A tyrosine lies on a β-strand of the thiosulfate oxidation carrier protein SoxY from Thermaceae, forming an aromatic patch with a nearby phenylalanine. SoxY is the target here, and the starting design is a 69-residue minibinder that covers this patch.

Target sequence: MNRRRFLKASAATVAASVLAAQVGALAQGALEGEDLANLEKGLQAHLGKGYKDLVPSNAIKLTAPQIAESGANVPVEIEVNLPAEQVKAIHCFCDKNANPLLFSFQLLGGGVQPYYATRVRVAETAPVRAVVETKDGRLLVASQGVRVTVGGCG

Starting binder sequence: GGYTVILQYNPDEMRGYLRIYDDDDPENPILVIKLNNYSKDEAFEIAKELAIDYFEERGLKYRIIEEDQ

Predicted starting complex, target first:
């Protein structure tokens, strides 16, 4: 297998452990309950984009529990360390929800800061993902696997 | 000055909307939040919590209006 081609296809500058997982075991995005097909559907429907357009970024601080007893009210906090004028929107997805988009936060003016904290429903164990849309057309992402003992009903 | 929060619900999409306006510019929202996969009552409960937390944390004057369809 051509490792150089694989690395170019992922377009990631992520830690070496991620690349090893993608080639021989777990991919960087291989979080428990990951459903890229359903996530892709949500991304296409709501943003007109695909999973390949998402760029992992440390500018996004996503805070969510790794384990939640109930998926009905999972606390999620998203802080975006970019100037607010560069941020168009903050979206939150969960791979396994029937509608993967949990919420969308569009910054339209008024000095609104790119920060949001709320409670979300996680239907079953899956990644929760913060997707930040920048005004120059990038889609930045941070993901957190959330294991739920009792899934949230929609 | 103050702010107006408009809550709307689209039952076909099961989606709540929270729109915040600066009262000095009432035709252009400064923030729009969409809440998916909730009933109207649930979406409005969450939206009110968000609005209250947002404005109380900042010490800003505001009013909340729930719109019917």
């Amino acid at each position: 297998m051509n490792r150089r081609r694989f690395l170019k296809a992922s377009a990631a500058t992520v830690a070496a452990s991620v690349l090893a997982a993608q080639v021989g075991a777990l991919a960087q995005g291989a979080l428990e309950g990951e459903d890229l097909a359903n996530l892709e559907k949500g991304l296409q429907a709501h943003l007109g984009k695909g999973y390949k357009d998402l760029v992992p970024s440390n500018a996004i601080k996503l805070t969510a529990p790794q384990i939640a007893e109930s998926g009905a009210n999972v606390p999620v906090e998203i802080e975006v360390n970019l100037p607010a004028e560069q941020v168009k929107a903050i979206h939150c997805f969960c791979d396994k929800n029937a509608n993967p988009l949990l919420f969308s936060f569009q910054l339209l003016g008024g000095g609104v800061q790119p920060y949001y904290a709320t409670r979300v429903r996680v239907a079953e164990t899956a990644p929760v993902r913060a997707v930040v849309e920048t005004k120059d057309g990038r889609l930045l992402v941070a993901s957190q696997g959330v294991r739920v003992t009792v899934g949230g009903c929609g | 000055g103050g702010y107006t929060v408009i809550l709307q619900y689209n039952p076909d999409e099961m989606r709540g909307y929270l729109r915040i306006y600066d009262d000095d510019d009432p035709e252009n929202p400064i923030l729009v939040i969409k809440l998916n996969n909730y009933s109207k009552d649930e979406a409005f409960e969450i939206a009110k919590e968000l609005a209250i937390d947002y404005f109380e944390e900042r010490g800003l004057k505001y009013r909340i209006i729930e719109e019917d369809q």

All structures and binding effects described here are computed, and none is measured.

The binder's third strand pairs with the target's backbone from L102 to G109. Its helix rests on that tyrosine, target Y116, and forms salt bridges with target R119 and R121. Each candidate makes a substitution in the parent, meaning the best binder so far, and is compared with it.

True or false: relative to the parent, K34N would favor binding to the target?

Prediction: False; binding is expected to be about the same. Binder K34, on the third strand, makes a backbone hydrogen bond with target S104 and rests against it. Asparagine does both too, and binder N36 gains a contact with target L102 to no evident benefit. The parent is kept.

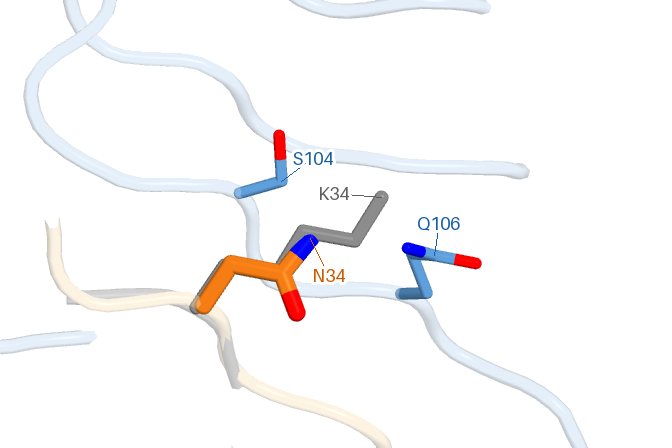
K34N beside target S104 and Q106, with the old binder overlaid on the new pose, the old side chain gray, the new one orange and target residues blue. Throughout, dashed lines are the polar contacts of just the one model drawn; the text follows the consensus of the predictions, so the two can differ.

Which better describes the N37S candidate: a stronger binder than the parent, or a weaker one?

Prediction: A far weaker one, as modelled. Binder N37, in the loop after the third strand, lies against target N99 and hydrogen-bonds to its backbone. Serine may be too short to do the same, though the candidate has no reliable pose in which to check. N37 stays.

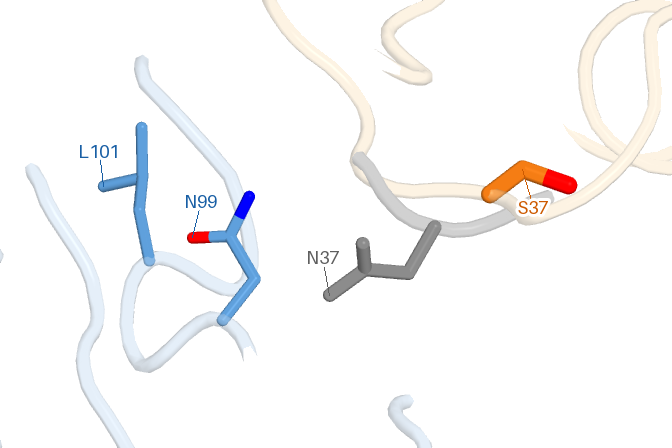
N37S with target N99 and L101.

Is binding to the target diminished in the I30V candidate?

Prediction: Yes, computed binding is diminished. Binder I30, at the start of the third strand, pairs its backbone with target L108 and G109 and nestles against G109, G110 and V112. Valine is one carbon smaller and probably covers this loop less well, but its placement is uncertain. The substitution is dropped.

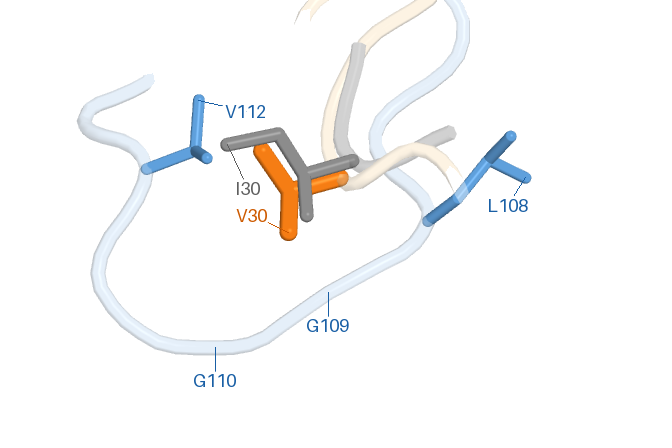
I30V with target L108, G109, G110 and V112.

Would R15N be considered an affinity-maturing change?

Prediction: No, predicted affinity stays flat. Binder R15, on the second strand, only grazes target H46, and asparagine makes no lasting contact. There seems to be little to lose here, and the parent stands.

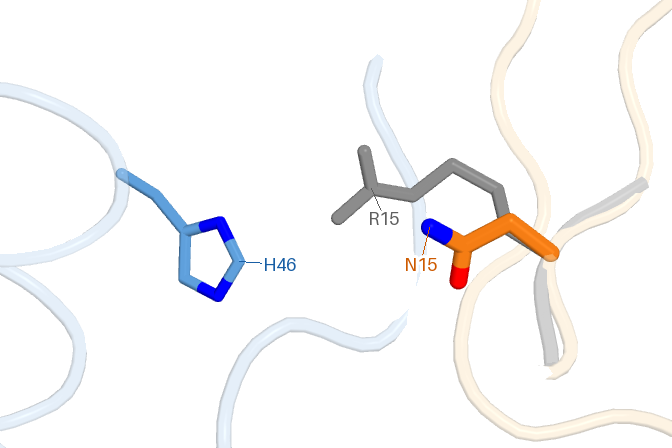
R15N with target H46.

With respect to binding, is the I33Y candidate a gain, a loss, or neutral?

Prediction: A large computed loss. Binder I33 sits midway along the third strand, against target F105 and Y116. A compact hydrophobic side chain suits these rings, whereas tyrosine plausibly crowds them or buries its hydroxyl without a partner. No dependable structure emerges to confirm this, and I33 is retained.

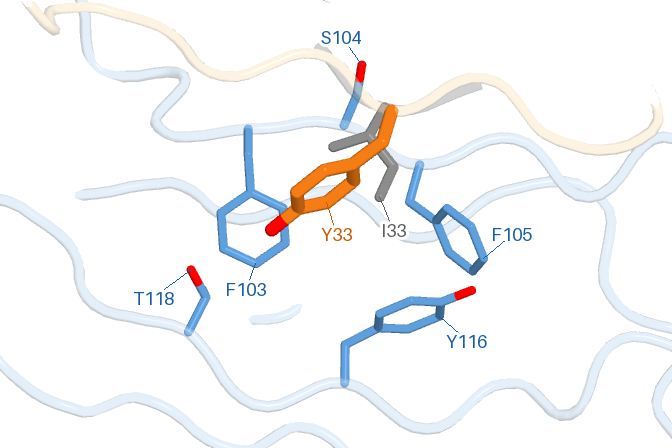
I33Y with target F103, S104, F105, Y116 and T118.

True or false: I30F would favor binding compared with the parent?

Prediction: False; it is expected to disfavor binding. Phenylalanine keeps the backbone bonds to target L108 and G109 and touches the same loop residues as isoleucine, but binder P29 loses its contact with L108. The ring may push its neighbor out of place. Since the smaller valine also falls short, this spot appears to prefer the size and shape of isoleucine, which stays.

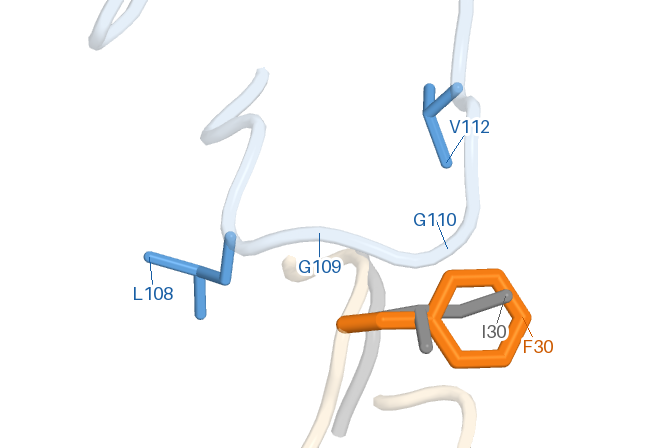
I30F with target L108, G109, G110 and V112.

Is the N36D candidate a stronger binder than the parent, or a weaker one?

Prediction: A much weaker one in the model. Binder N36 ends the third strand, pairing with target L102, touching L101 and hydrogen-bonding to the L101 backbone. Aspartate has a similar shape, but its side chain is charged and cannot donate a hydrogen bond, which would suit a backbone carbonyl poorly. This remains an inference, as the candidate cannot be placed with confidence. N36 is kept.

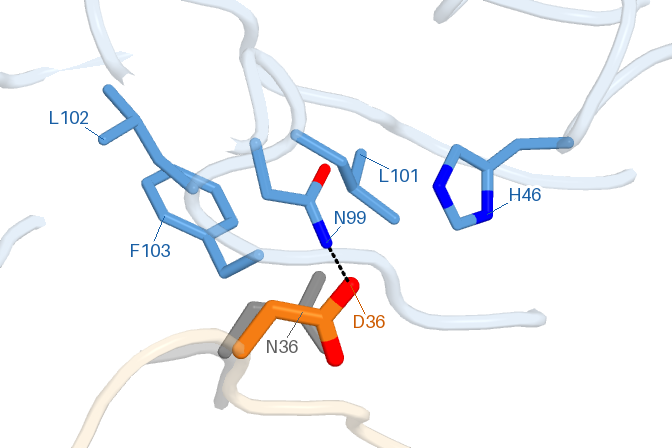
N36D with target H46, N99, L101, L102 and F103.

Does L31M diminish binding to the target?

Prediction: Yes, modelled binding falls. On the third strand, binder L31 makes hydrophobic contact with target F105 and V112. Methionine is also nonpolar, but it is unbranched and more flexible, so it may fit less snugly. Its own contacts are unresolved, and leucine remains.

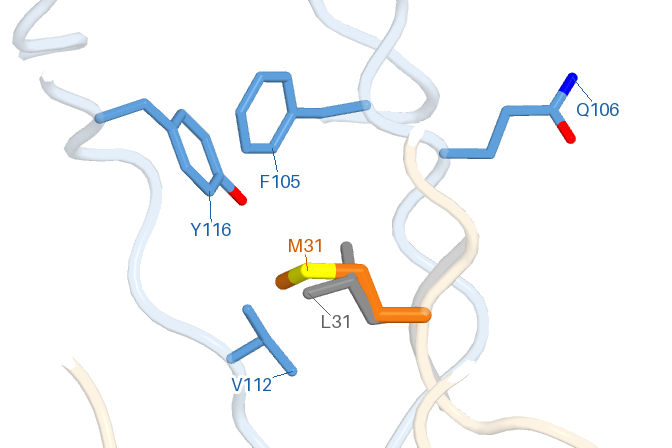
L31M with target F105, Q106, V112 and Y116.

Would V32K count as an affinity-maturing substitution?

Prediction: Yes, it improves predicted affinity. Binder V32, on the third strand, contributes only a backbone hydrogen bond with target Q106. Lysine preserves that bond and also reaches target L108, probably using the hydrocarbon part of its long side chain. V32K is carried forward in the new parent.

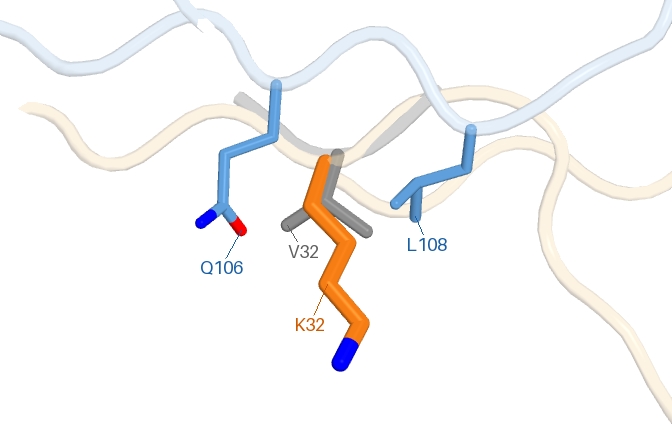
V32K with target Q106 and L108.

Which label fits the binding of the L35Q candidate: gain, loss, or neutral?

Prediction: A large computed gain. Binder L35, on the third strand, merely brushes target L102, F103 and Y116, while glutamine hydrogen-bonds to the backbone of target R119. Binder Y38 also gains hydrogen bonds to target N73 and the backbones of A72 and V120. The amide seems to satisfy a polar group that leucine cannot, and may help seat the adjoining loop. The parent now carries V32K+L35Q.

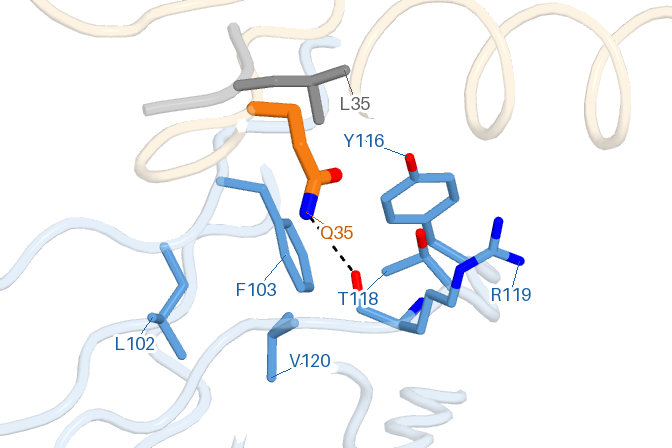
L35Q with target L102, F103, Y116, T118, R119 and V120.

True or false: relative to this parent, L50Q would favor binding?

Prediction: False; modelled binding hardly moves. Binder L50, on the helix, leans on target Y116. Glutamine keeps that contact and adds hydrogen bonds to target Y116, T118 and the backbone of A117. These may only repay the cost of taking the amide out of water. The parent keeps L50.

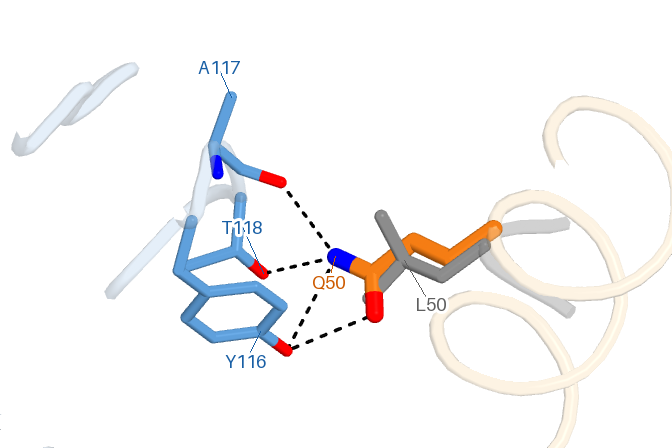
L50Q with target Y116, A117 and T118.

Does K34V give a stronger binder than the parent, or a weaker one?

Prediction: Neither; it is expected to bind equivalently. Valine holds the backbone bond with target S104 but loses lysine's packing against it, while binder K32 picks up a contact with target Q106. Together with K34N, this suggests that position 34 works mainly through its backbone. The parent is unchanged.

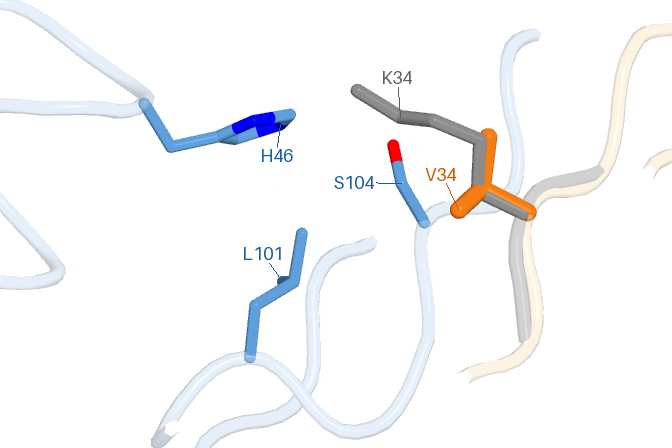
K34V with target H46, L101 and S104.

Is binding diminished in the Y38F candidate?

Prediction: No, computed binding is undiminished. In its loop, binder Y38 hydrogen-bonds to target N73 and the backbones of A72, V120 and R121, and lies against V120 and R121. Phenylalanine gives up those bonds but packs along R119, V120 and R121, and binder Q35 gains hydrogen bonds to target Y116 and T118. Either the ring does most of the work or the new contacts compensate. Y38 stays.

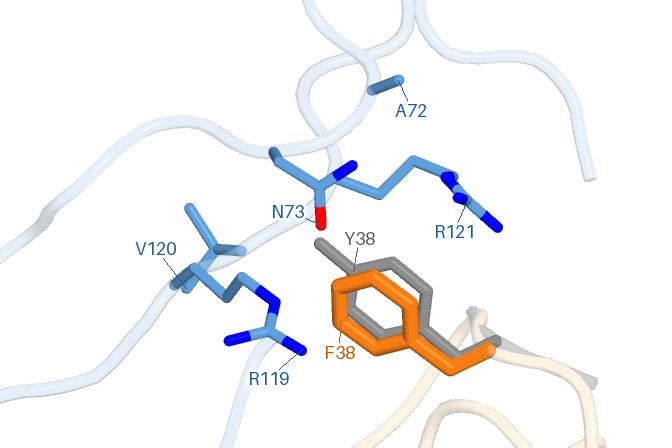
Y38F with target A72, N73, R119, V120 and R121.

Would E45V mature the binder's affinity?

Prediction: No, expected affinity is level. This helix position only skims target R119, whether it holds glutamate or valine, so its charge appears to matter little. The substitution is not adopted.

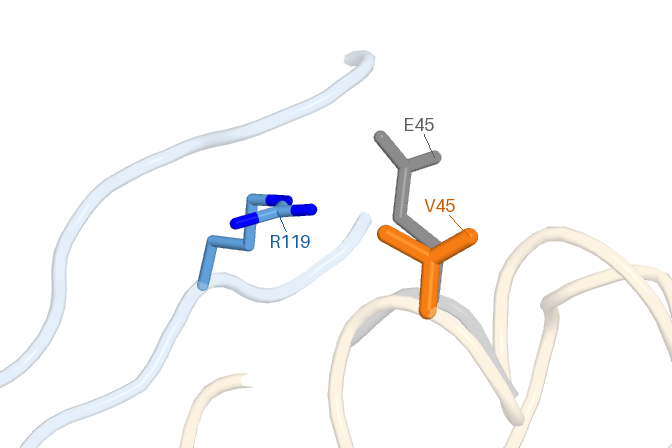
E45V with target R119.

For binding, is K32I a gain, a loss, or neutral?

Prediction: Neutral, as modelled. Like lysine, isoleucine makes the backbone bond with target Q106 and touches L108. The earlier benefit of V32K is therefore unlikely to depend on positive charge. K32 remains in the parent.

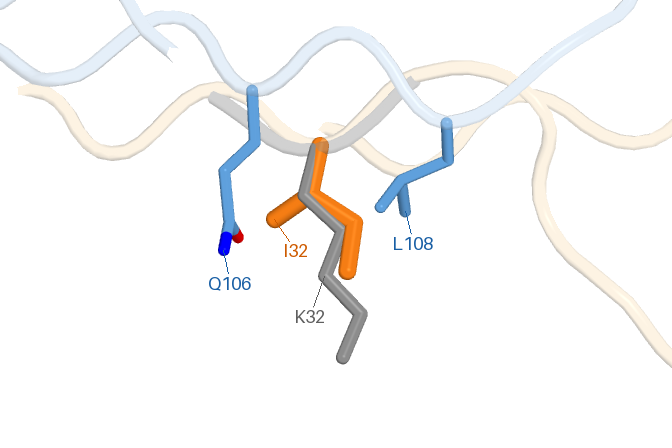
K32I with target Q106 and L108.

True or false: K32Y would favor binding relative to the parent?

Prediction: False; predicted binding is essentially unaffected. Tyrosine keeps the backbone bond with target Q106 and rests on Q106 instead of L108, while binder Q35 gains a hydrogen bond to target Y116. Lysine, isoleucine and tyrosine all extend farther than valine, and reaching either target residue may be enough. The parent is kept.

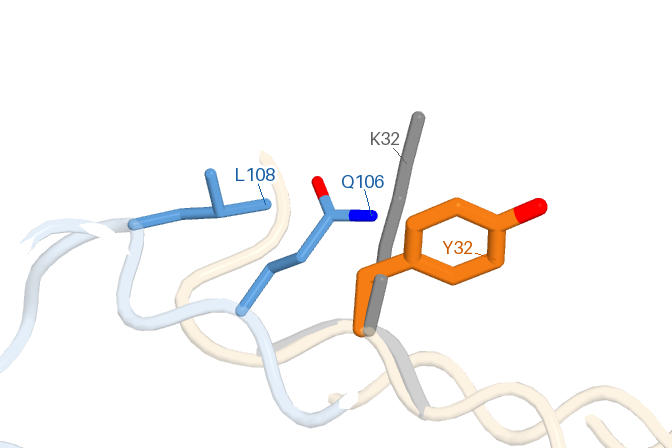
K32Y with target Q106 and L108.

The best design overall is V32K+L35Q, which has a confidently modelled interface and is predicted to bind far better than the starting design.

Final binder sequence: GGYTVILQYNPDEMRGYLRIYDDDDPENPILKIKQNNYSKDEAFEIAKELAIDYFEERGLKYRIIEEDQ

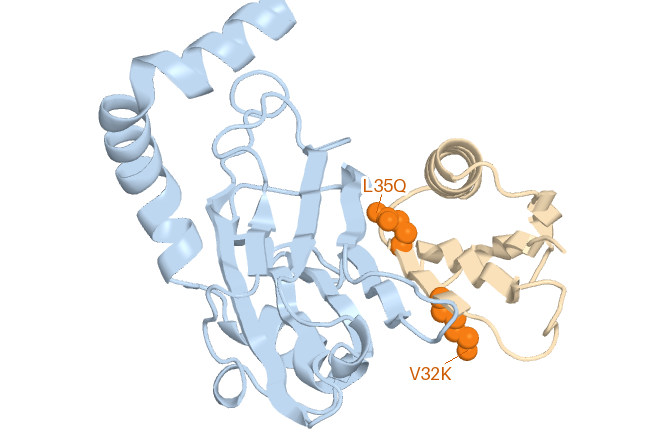
The final complex, with the target pale blue, the binder pale orange and the side chains of V32K+L35Q as orange spheres.

Against SoxY, the predictions favor a binder strand that pairs with the target backbone through positions 30, 32, 34 and 36. They also favor closely fitted, branched hydrophobic side chains: I30 against the target's glycine loop, and L31 and I33 over target F105, V112 and Y116. Position 32 does better with a side chain larger than valine, charged or not.

At the strand's other end, the predictions favor amides at binder Q35, N36 and N37, each hydrogen-bonding to target backbone, followed by tyrosine or phenylalanine at 38. Binder E42 and E49 form salt bridges with target R121 and R119, although no candidate tests their value. Binder positions 15, 34, 45 and 50 tolerate the substitutions tried.

The choices to avoid most are tyrosine at binder position 33, aspartate at 36 and serine at 37, which bring the largest predicted losses, followed by valine or phenylalanine at 30 and methionine at 31.